The target was a DUF2325 domain-containing protein from Novimethylophilus.

Target sequence: MTAALIVGGDYVTAIKQTLHSFGIDQITHWGGRKPGDARQAIPRDTGVVVMMTDWVNHSVAGKVKRTAERQGVRVVYVRGNGGNLSAALARLAEDKRLVA

Starting minibinder sequence: MSEEKWQVIMSAAFDAQEIFEEYPPDKAAEKAGEILDELSERYPDEDVVEVFKDVFNSDEDKKEIYISILKLAIDKNPKAKRIIEKIIEALEN

All structures and binding changes described here were predicted by computation, not observed in an experiment.

The first mutant made two swaps in the binder's first helix: glutamine 7 to phenylalanine and glutamine 17 to asparagine. Gln7 had rested against the target's Tyr77 and hydrogen-bonded to its backbone, while Gln17 had touched and hydrogen-bonded to the target's His58. The predicted verdict was an impaired binder, with no reliable bound structure. Lost hydrogen bonds may have been responsible, though neither swap could be singled out. The starting design remained the current lead.

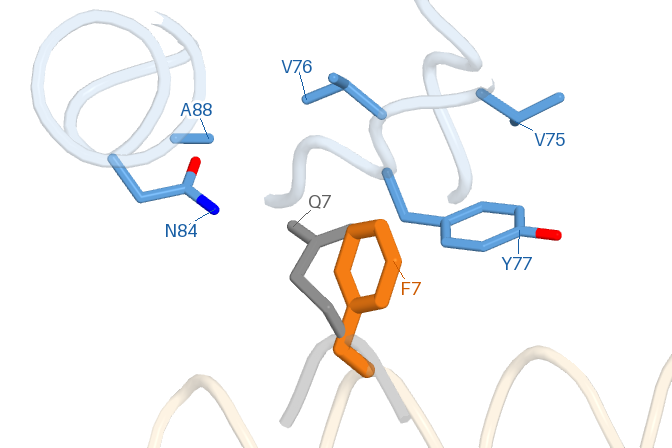
Glutamine 7 to phenylalanine, with the old side chain in gray, the new one in orange and target residues, including Val76 and Tyr77, in blue. Only one of the repeated predictions is pictured each time, with dashes for its possible hydrogen bonds; some don't hold up in repeat predictions, and the text doesn't count them.

Serine 11 to leucine changed a small first-helix residue that had hydrogen-bonded to the target's Lys65 and sat against its Tyr77. The swap was predicted to be a large setback. The binder could not be placed with confidence, but leucine has no hydroxyl and may have been too bulky for the space.

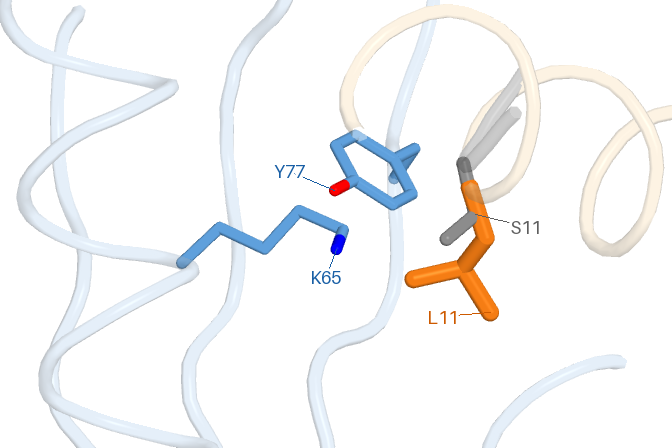
Serine 11 to leucine, beside the target's Lys65 and Tyr77.

Next came methionine 1 to lysine with tryptophan 6 to glutamine. Met1, at the binder's tip, had only grazed the target's Arg79, whereas Trp6 in the first helix had lain against both Tyr77 and Arg79. Binding-wise, the mutant was computed to be greatly impaired, and its position was uncertain. Losing the broad aromatic surface seemed the likelier cause, although the swaps were not separated.

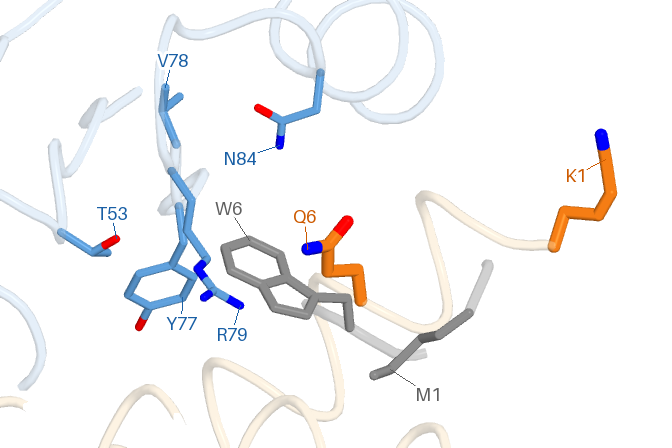
Tryptophan 6 to glutamine and methionine 1 to lysine, near the target's Tyr77 and Arg79.

Glutamine 7 to alanine, on its own, shortened the side chain that had reached the backbone of the target's Tyr77. The computed verdict was a weaker binder. No dependable complex emerged, but a methyl group cannot make that hydrogen bond, which suggested that glutamine's amide mattered.

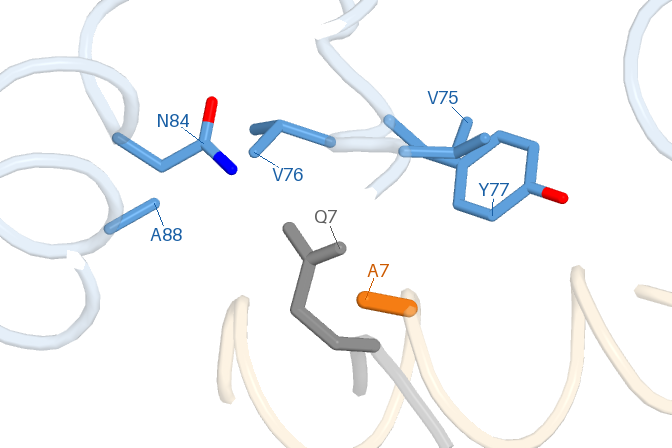
Glutamine 7 to alanine, with the target's Val76, Tyr77 and Asn84.

Serine 11 to isoleucine put a branched hydrocarbon where serine had met the target's Lys65 and Tyr77. This was likely a major setback for binding. Like leucine, isoleucine gave no trustworthy bound structure, consistent with a position that needed something small and polar.

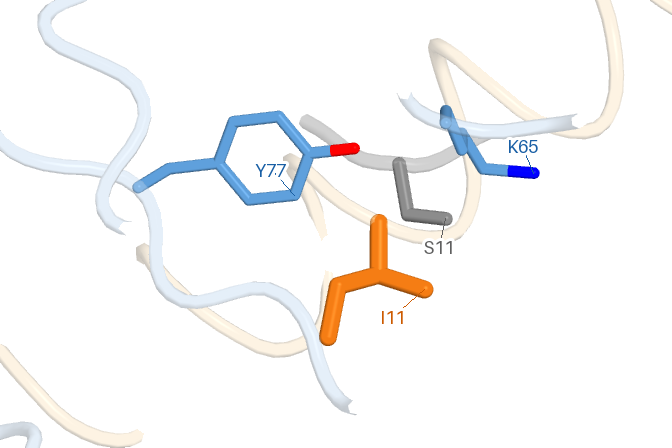
Serine 11 to isoleucine, next to the target's Lys65 and Tyr77.

Another mutant combined tryptophan 6 to glutamine with serine 11 to methionine. Both original residues had touched the target's Tyr77, with Trp6 also reaching its Arg79 and Ser11 its Lys65. Predicted binding was severely impaired, and the arrangement of the partners was unresolved. Disturbing both neighbors of Tyr77 was a plausible cause, but the share of each swap was unknown.

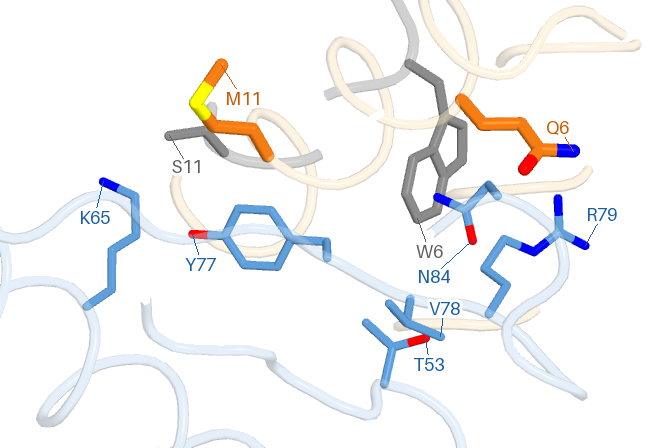
Tryptophan 6 to glutamine and serine 11 to methionine, around the target's Lys65, Tyr77 and Arg79.

Glutamate 4 to arginine and aspartate 15 to tyrosine replaced two acids in the first helix. Glu4 had brushed the target's Arg91, and Asp15 had formed a salt bridge with the target's Lys65, close to the like-charged Glu69. The predicted verdict was a much poorer binder, with no convincing placement. Removing negative charge and adding positive charge may have suited this lysine- and arginine-rich surface badly.

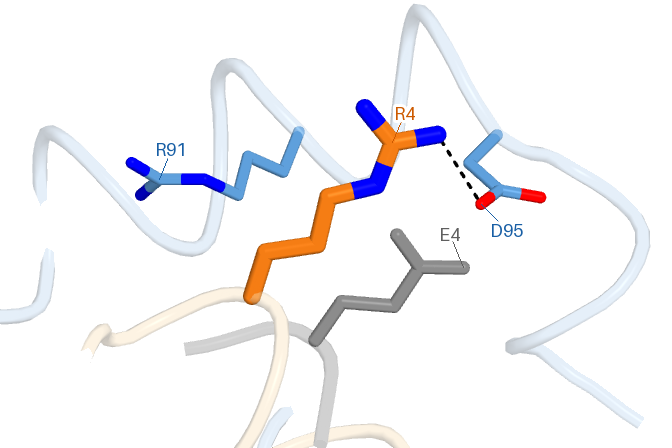
Glutamate 4 to arginine, near the target's Arg91 and Asp95.

Glutamate 21 to aspartate came with isoleucine 83 to valine. Glu21, in the first helix, had scarcely reached the target's Ser59, and Ile83, in the fifth, had no lasting target contact. The pair was likely a wash and was not kept. Neither new residue held on to the target, which probably explained the indifference despite some shifting of contacts elsewhere.

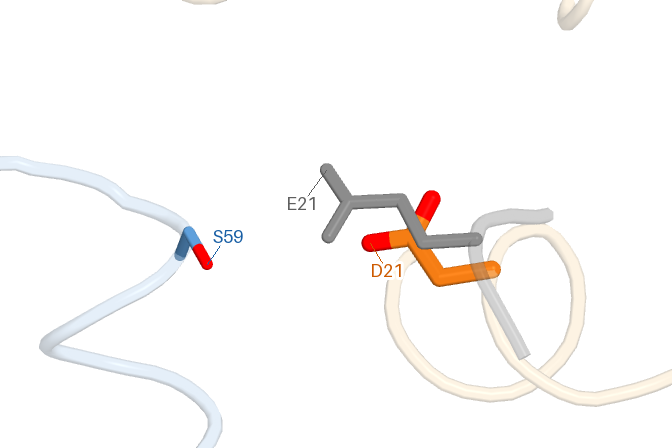
Glutamate 21 to aspartate, beside the target's Ser59.

Tryptophan 6 to phenylalanine changed the ring lying on the target's Tyr77 and Arg79, while isoleucine 65 to phenylalanine changed a fourth-helix residue with no stable target contact. Binding-wise, the mutant was predicted to be essentially unchanged, so the starting design stayed. Phe6 met the same target residues as tryptophan, suggesting that a smaller hydrophobic ring could do the job.

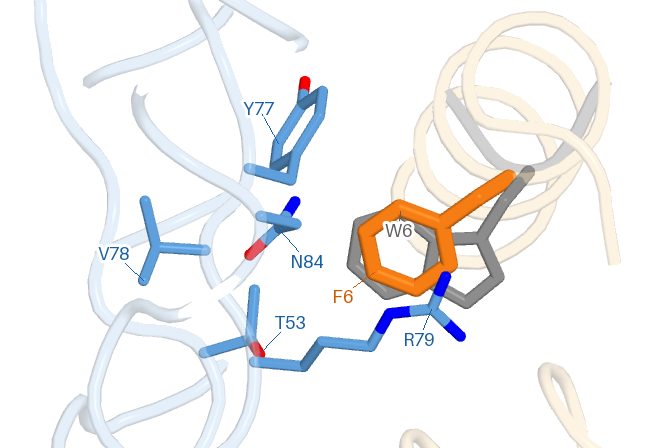
Tryptophan 6 to phenylalanine, with the target's Tyr77, Val78 and Arg79.

Glutamine 7 to serine and aspartate 15 to phenylalanine altered the residues that had bonded to the target's Tyr77 backbone and paired with its Lys65, respectively. The computed verdict was a badly impaired binder. There was no reliable structure to inspect, but serine may have been too short for the hydrogen bond, and phenylalanine cannot form a salt bridge.

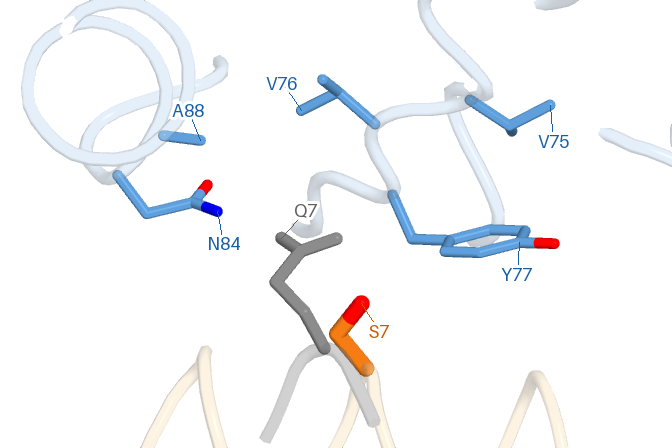
Glutamine 7 to serine, near the target's Val76, Tyr77 and Asn84.

Valine 55 to tryptophan enlarged a third-helix residue that had only skimmed the target's His58. The swap was predicted to be a large improvement, and this mutant became the current lead. Trp55 lay against the target's Thr53, Val56 and His58. The binder's Met10 also reached the target's Thr53, and Phe14 traded the target's His58 for Met51 and Lys65, although Ser11 lost its hydrogen bond. The big ring probably covered surface beyond valine's reach, giving the third helix a real share of the interface.

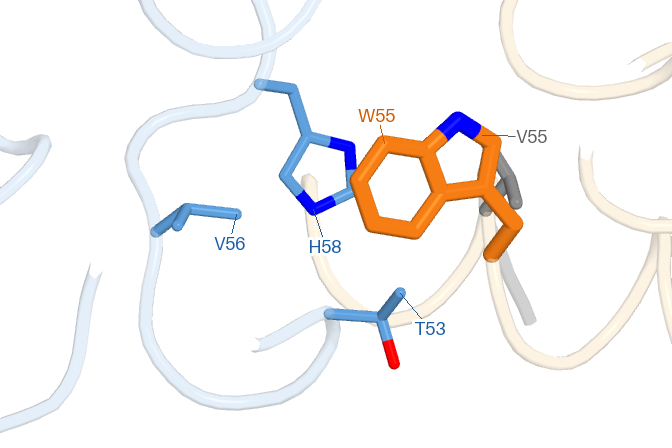
Valine 55 to tryptophan, with the target's Thr53, Val56 and His58.

On that background, glutamate 18 to aspartate shortened a first-helix acid that had leaned on the target's Arg66 and formed a salt bridge with it. Modelled binding was about the same, and the swap was not retained. Asp18 kept the salt bridge without the packing, so glutamate's extra length apparently added little.

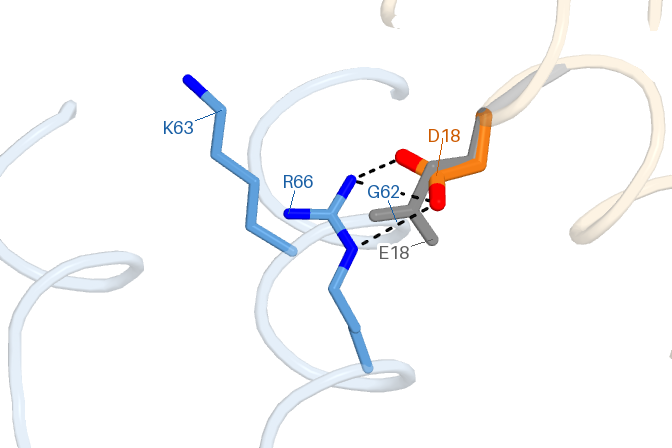
Glutamate 18 to aspartate, beside the target's Gly62, Lys63 and Arg66.

Glutamate 3 to lysine was paired with tryptophan 6 to histidine. Glu3, early in the first helix, had made a salt bridge to the target's Arg79, hydrogen-bonded to its Asn84 and touched its Ala87. Trp6 had covered the target's Tyr77 and Arg79. The predicted verdict was a far weaker binder, with no settled position. Lysine may have repelled Arg79, and histidine offered a smaller, more polar ring, so either could have contributed.

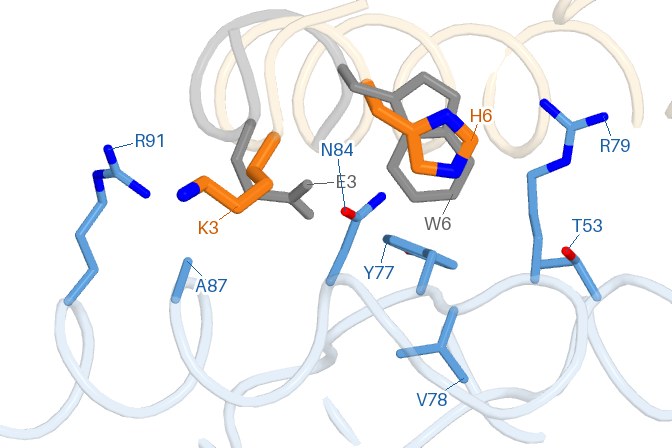
Glutamate 3 to lysine and tryptophan 6 to histidine, near the target's Tyr77, Arg79 and Asn84.

Glutamate 18 to tyrosine replaced the acid paired with the target's Arg66 with a neutral ring. This was likely an improvement, and it joined Trp55 in the current lead. Tyr18 spread across the target's Gly62, Lys63 and Arg66, and the binder's Ser11 regained its hydrogen bond. Glycine leaves room for a ring, and lysine and arginine have long hydrocarbon stems to lie against. That packing seemingly outweighed the lost salt bridges from binder positions 18 and 22 to Arg66, and Trp55's lost contact with the target's Val56.

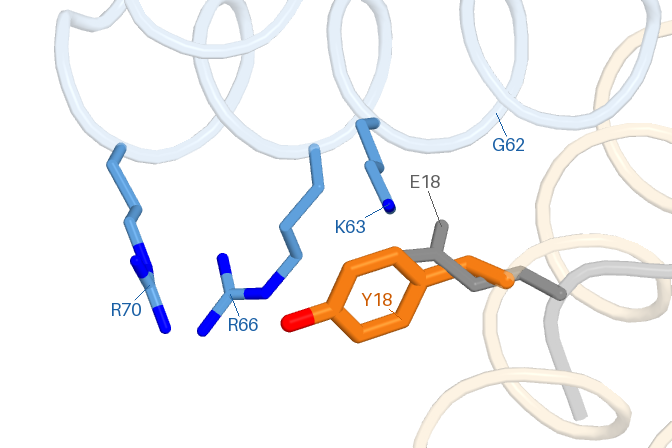
Glutamate 18 to tyrosine, with the target's Gly62, Lys63 and Arg66.

Phenylalanine 14 to valine came with aspartate 59 to glutamate. Phe14, midway along the first helix, had contacted the target's Met51, Thr53, Ala61, Lys65 and Tyr77, while Asp59, in a binder loop, had hardly reached the target's His58. Binding-wise, the mutant was predicted to be improved, and both swaps entered the current lead. Val14 retained the contacts with Ala61, Lys65 and Tyr77. Glu59 rested on His58 and hydrogen-bonded to it, as the binder's Ser58 stopped doing so. Glutamate's longer reach may have helped, or valine may have eased crowding, but neither was tested alone.

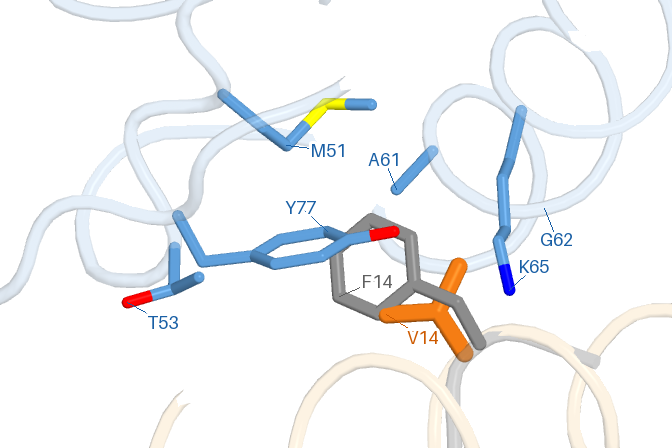
Phenylalanine 14 to valine, among target residues including Ala61, Lys65 and Tyr77.

Tryptophan 6 to glycine removed the side chain that had lain over the target's Tyr77 and Arg79. The computed verdict was an impaired binder, and Trp6 stayed. Gly6 made no lasting target contact, and the binder's Glu3 lost its salt bridge to Arg79. The missing ring was the probable cause, perhaps compounded by glycine's tendency to loosen helices.

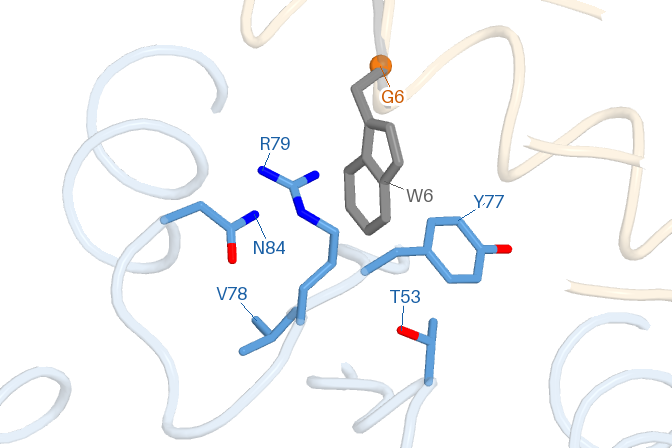
Tryptophan 6 to glycine, near the target's Tyr77, Val78 and Arg79.

Glutamate 21 to alanine trimmed a residue that, in the current lead, touched and hydrogen-bonded to the target's Ser59. The swap was likely a setback and was dropped. Ala21 no longer held the target, and the neighboring Glu22 lost a salt bridge to the target's Lys63. Shortening position 21 may have been tolerated earlier because it had then been only loosely engaged.

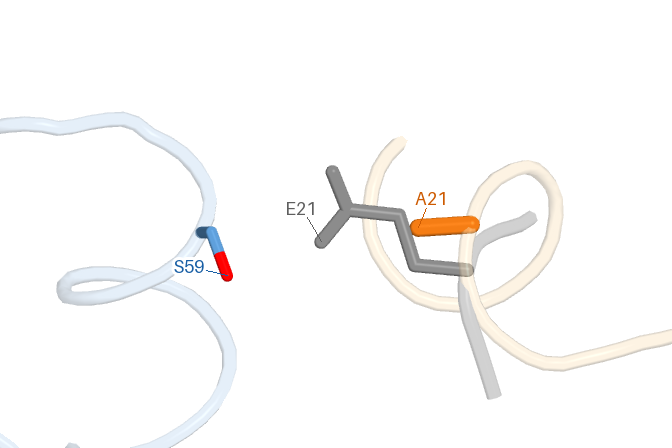
Glutamate 21 to alanine, beside the target's Ser59.

Glutamate 3 to aspartate and glutamate 4 to lysine changed adjacent acids, which in the current lead formed salt bridges with the target's Arg79 and Arg91, respectively. Predicted binding was roughly unchanged, and neither swap was kept. Asp3 preserved the hydrogen bond to the target's Asn84 and moved its salt bridge to Arg91, which Lys4 still touched. That change of partner may have cushioned the charge reversal.

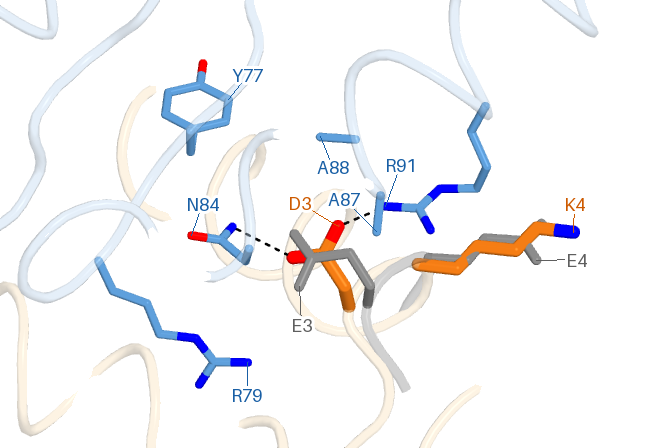
Glutamate 3 to aspartate and glutamate 4 to lysine, with the target's Arg79, Asn84 and Arg91.

Tyrosine 18 to arginine was combined with glutamate 59 to serine. Tyr18 had covered the target's Gly62, Lys63 and Arg66, and Glu59 had hydrogen-bonded to its His58. The predicted verdict was a weaker binder, so the current lead stood. Arg18 still touched Gly62 and Arg66 but brought like charges together, while the binder's new Ser59 only grazed His58. Repulsion, the lost hydrogen bond or both could have accounted for the result.

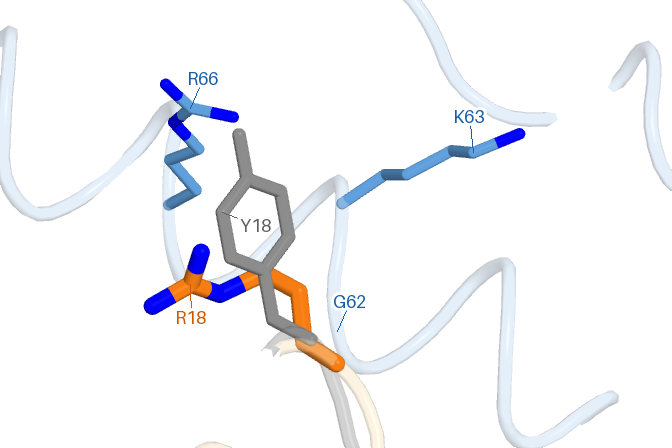
Tyrosine 18 to arginine, near the target's Gly62, Lys63 and Arg66.

The best design overall carried valine 55 to tryptophan, glutamate 18 to tyrosine, phenylalanine 14 to valine and aspartate 59 to glutamate. It was predicted to bind far better than the starting design, with a confidently modelled interface.

Final sequence: MSEEKWQVIMSAAVDAQYIFEEYPPDKAAEKAGEILDELSERYPDEDVVEVFKDWFNSEEDKKEIYISILKLAIDKNPKAKRIIEKIIEALEN

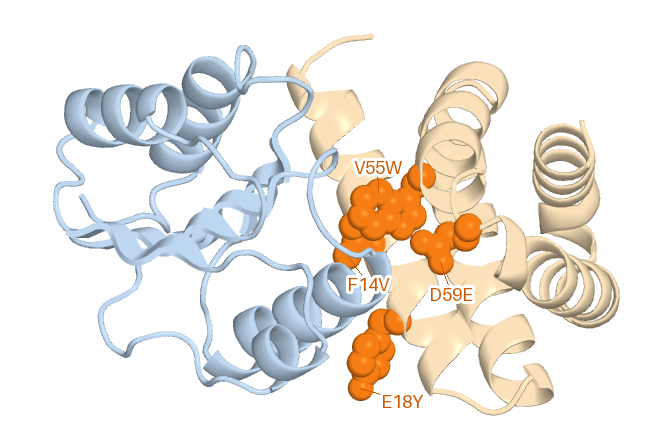
The whole final complex, with the target in pale blue, the binder in pale orange and the side chains that differ from the start as orange spheres.

Taken together, the predictions favored a binder whose first helix gathered Trp6, Gln7, Met10, Ser11 and Val14 around the target's Tyr77. They favored a hydrophobic ring at binder position 6, a side chain able to hydrogen-bond to the target's backbone at 7, and a small polar residue at 11. Valine sufficed at 14, at least alongside Glu59. The clearest predicted gains came from added aromatic surface: tryptophan at 55 against the target's Thr53 and His58, and tyrosine at 18 over its Gly62, Lys63 and Arg66.

Around these, the preferred design placed acids at 3, 4, 15 and 22 opposite the target's Arg79, Arg91, Lys65 and Lys63, with some latitude at 3 and 4. Glutamates at 21 and 59 reached the target's Ser59 and His58. The predictions argued against bulky hydrophobic residues at binder position 11 and against stripping the side chains from 6, 7 or 21. On the less certain evidence of paired swaps, they also discouraged aromatic rings at 15 and positive charges at 3 or 18, where the binder faced the target's arginines.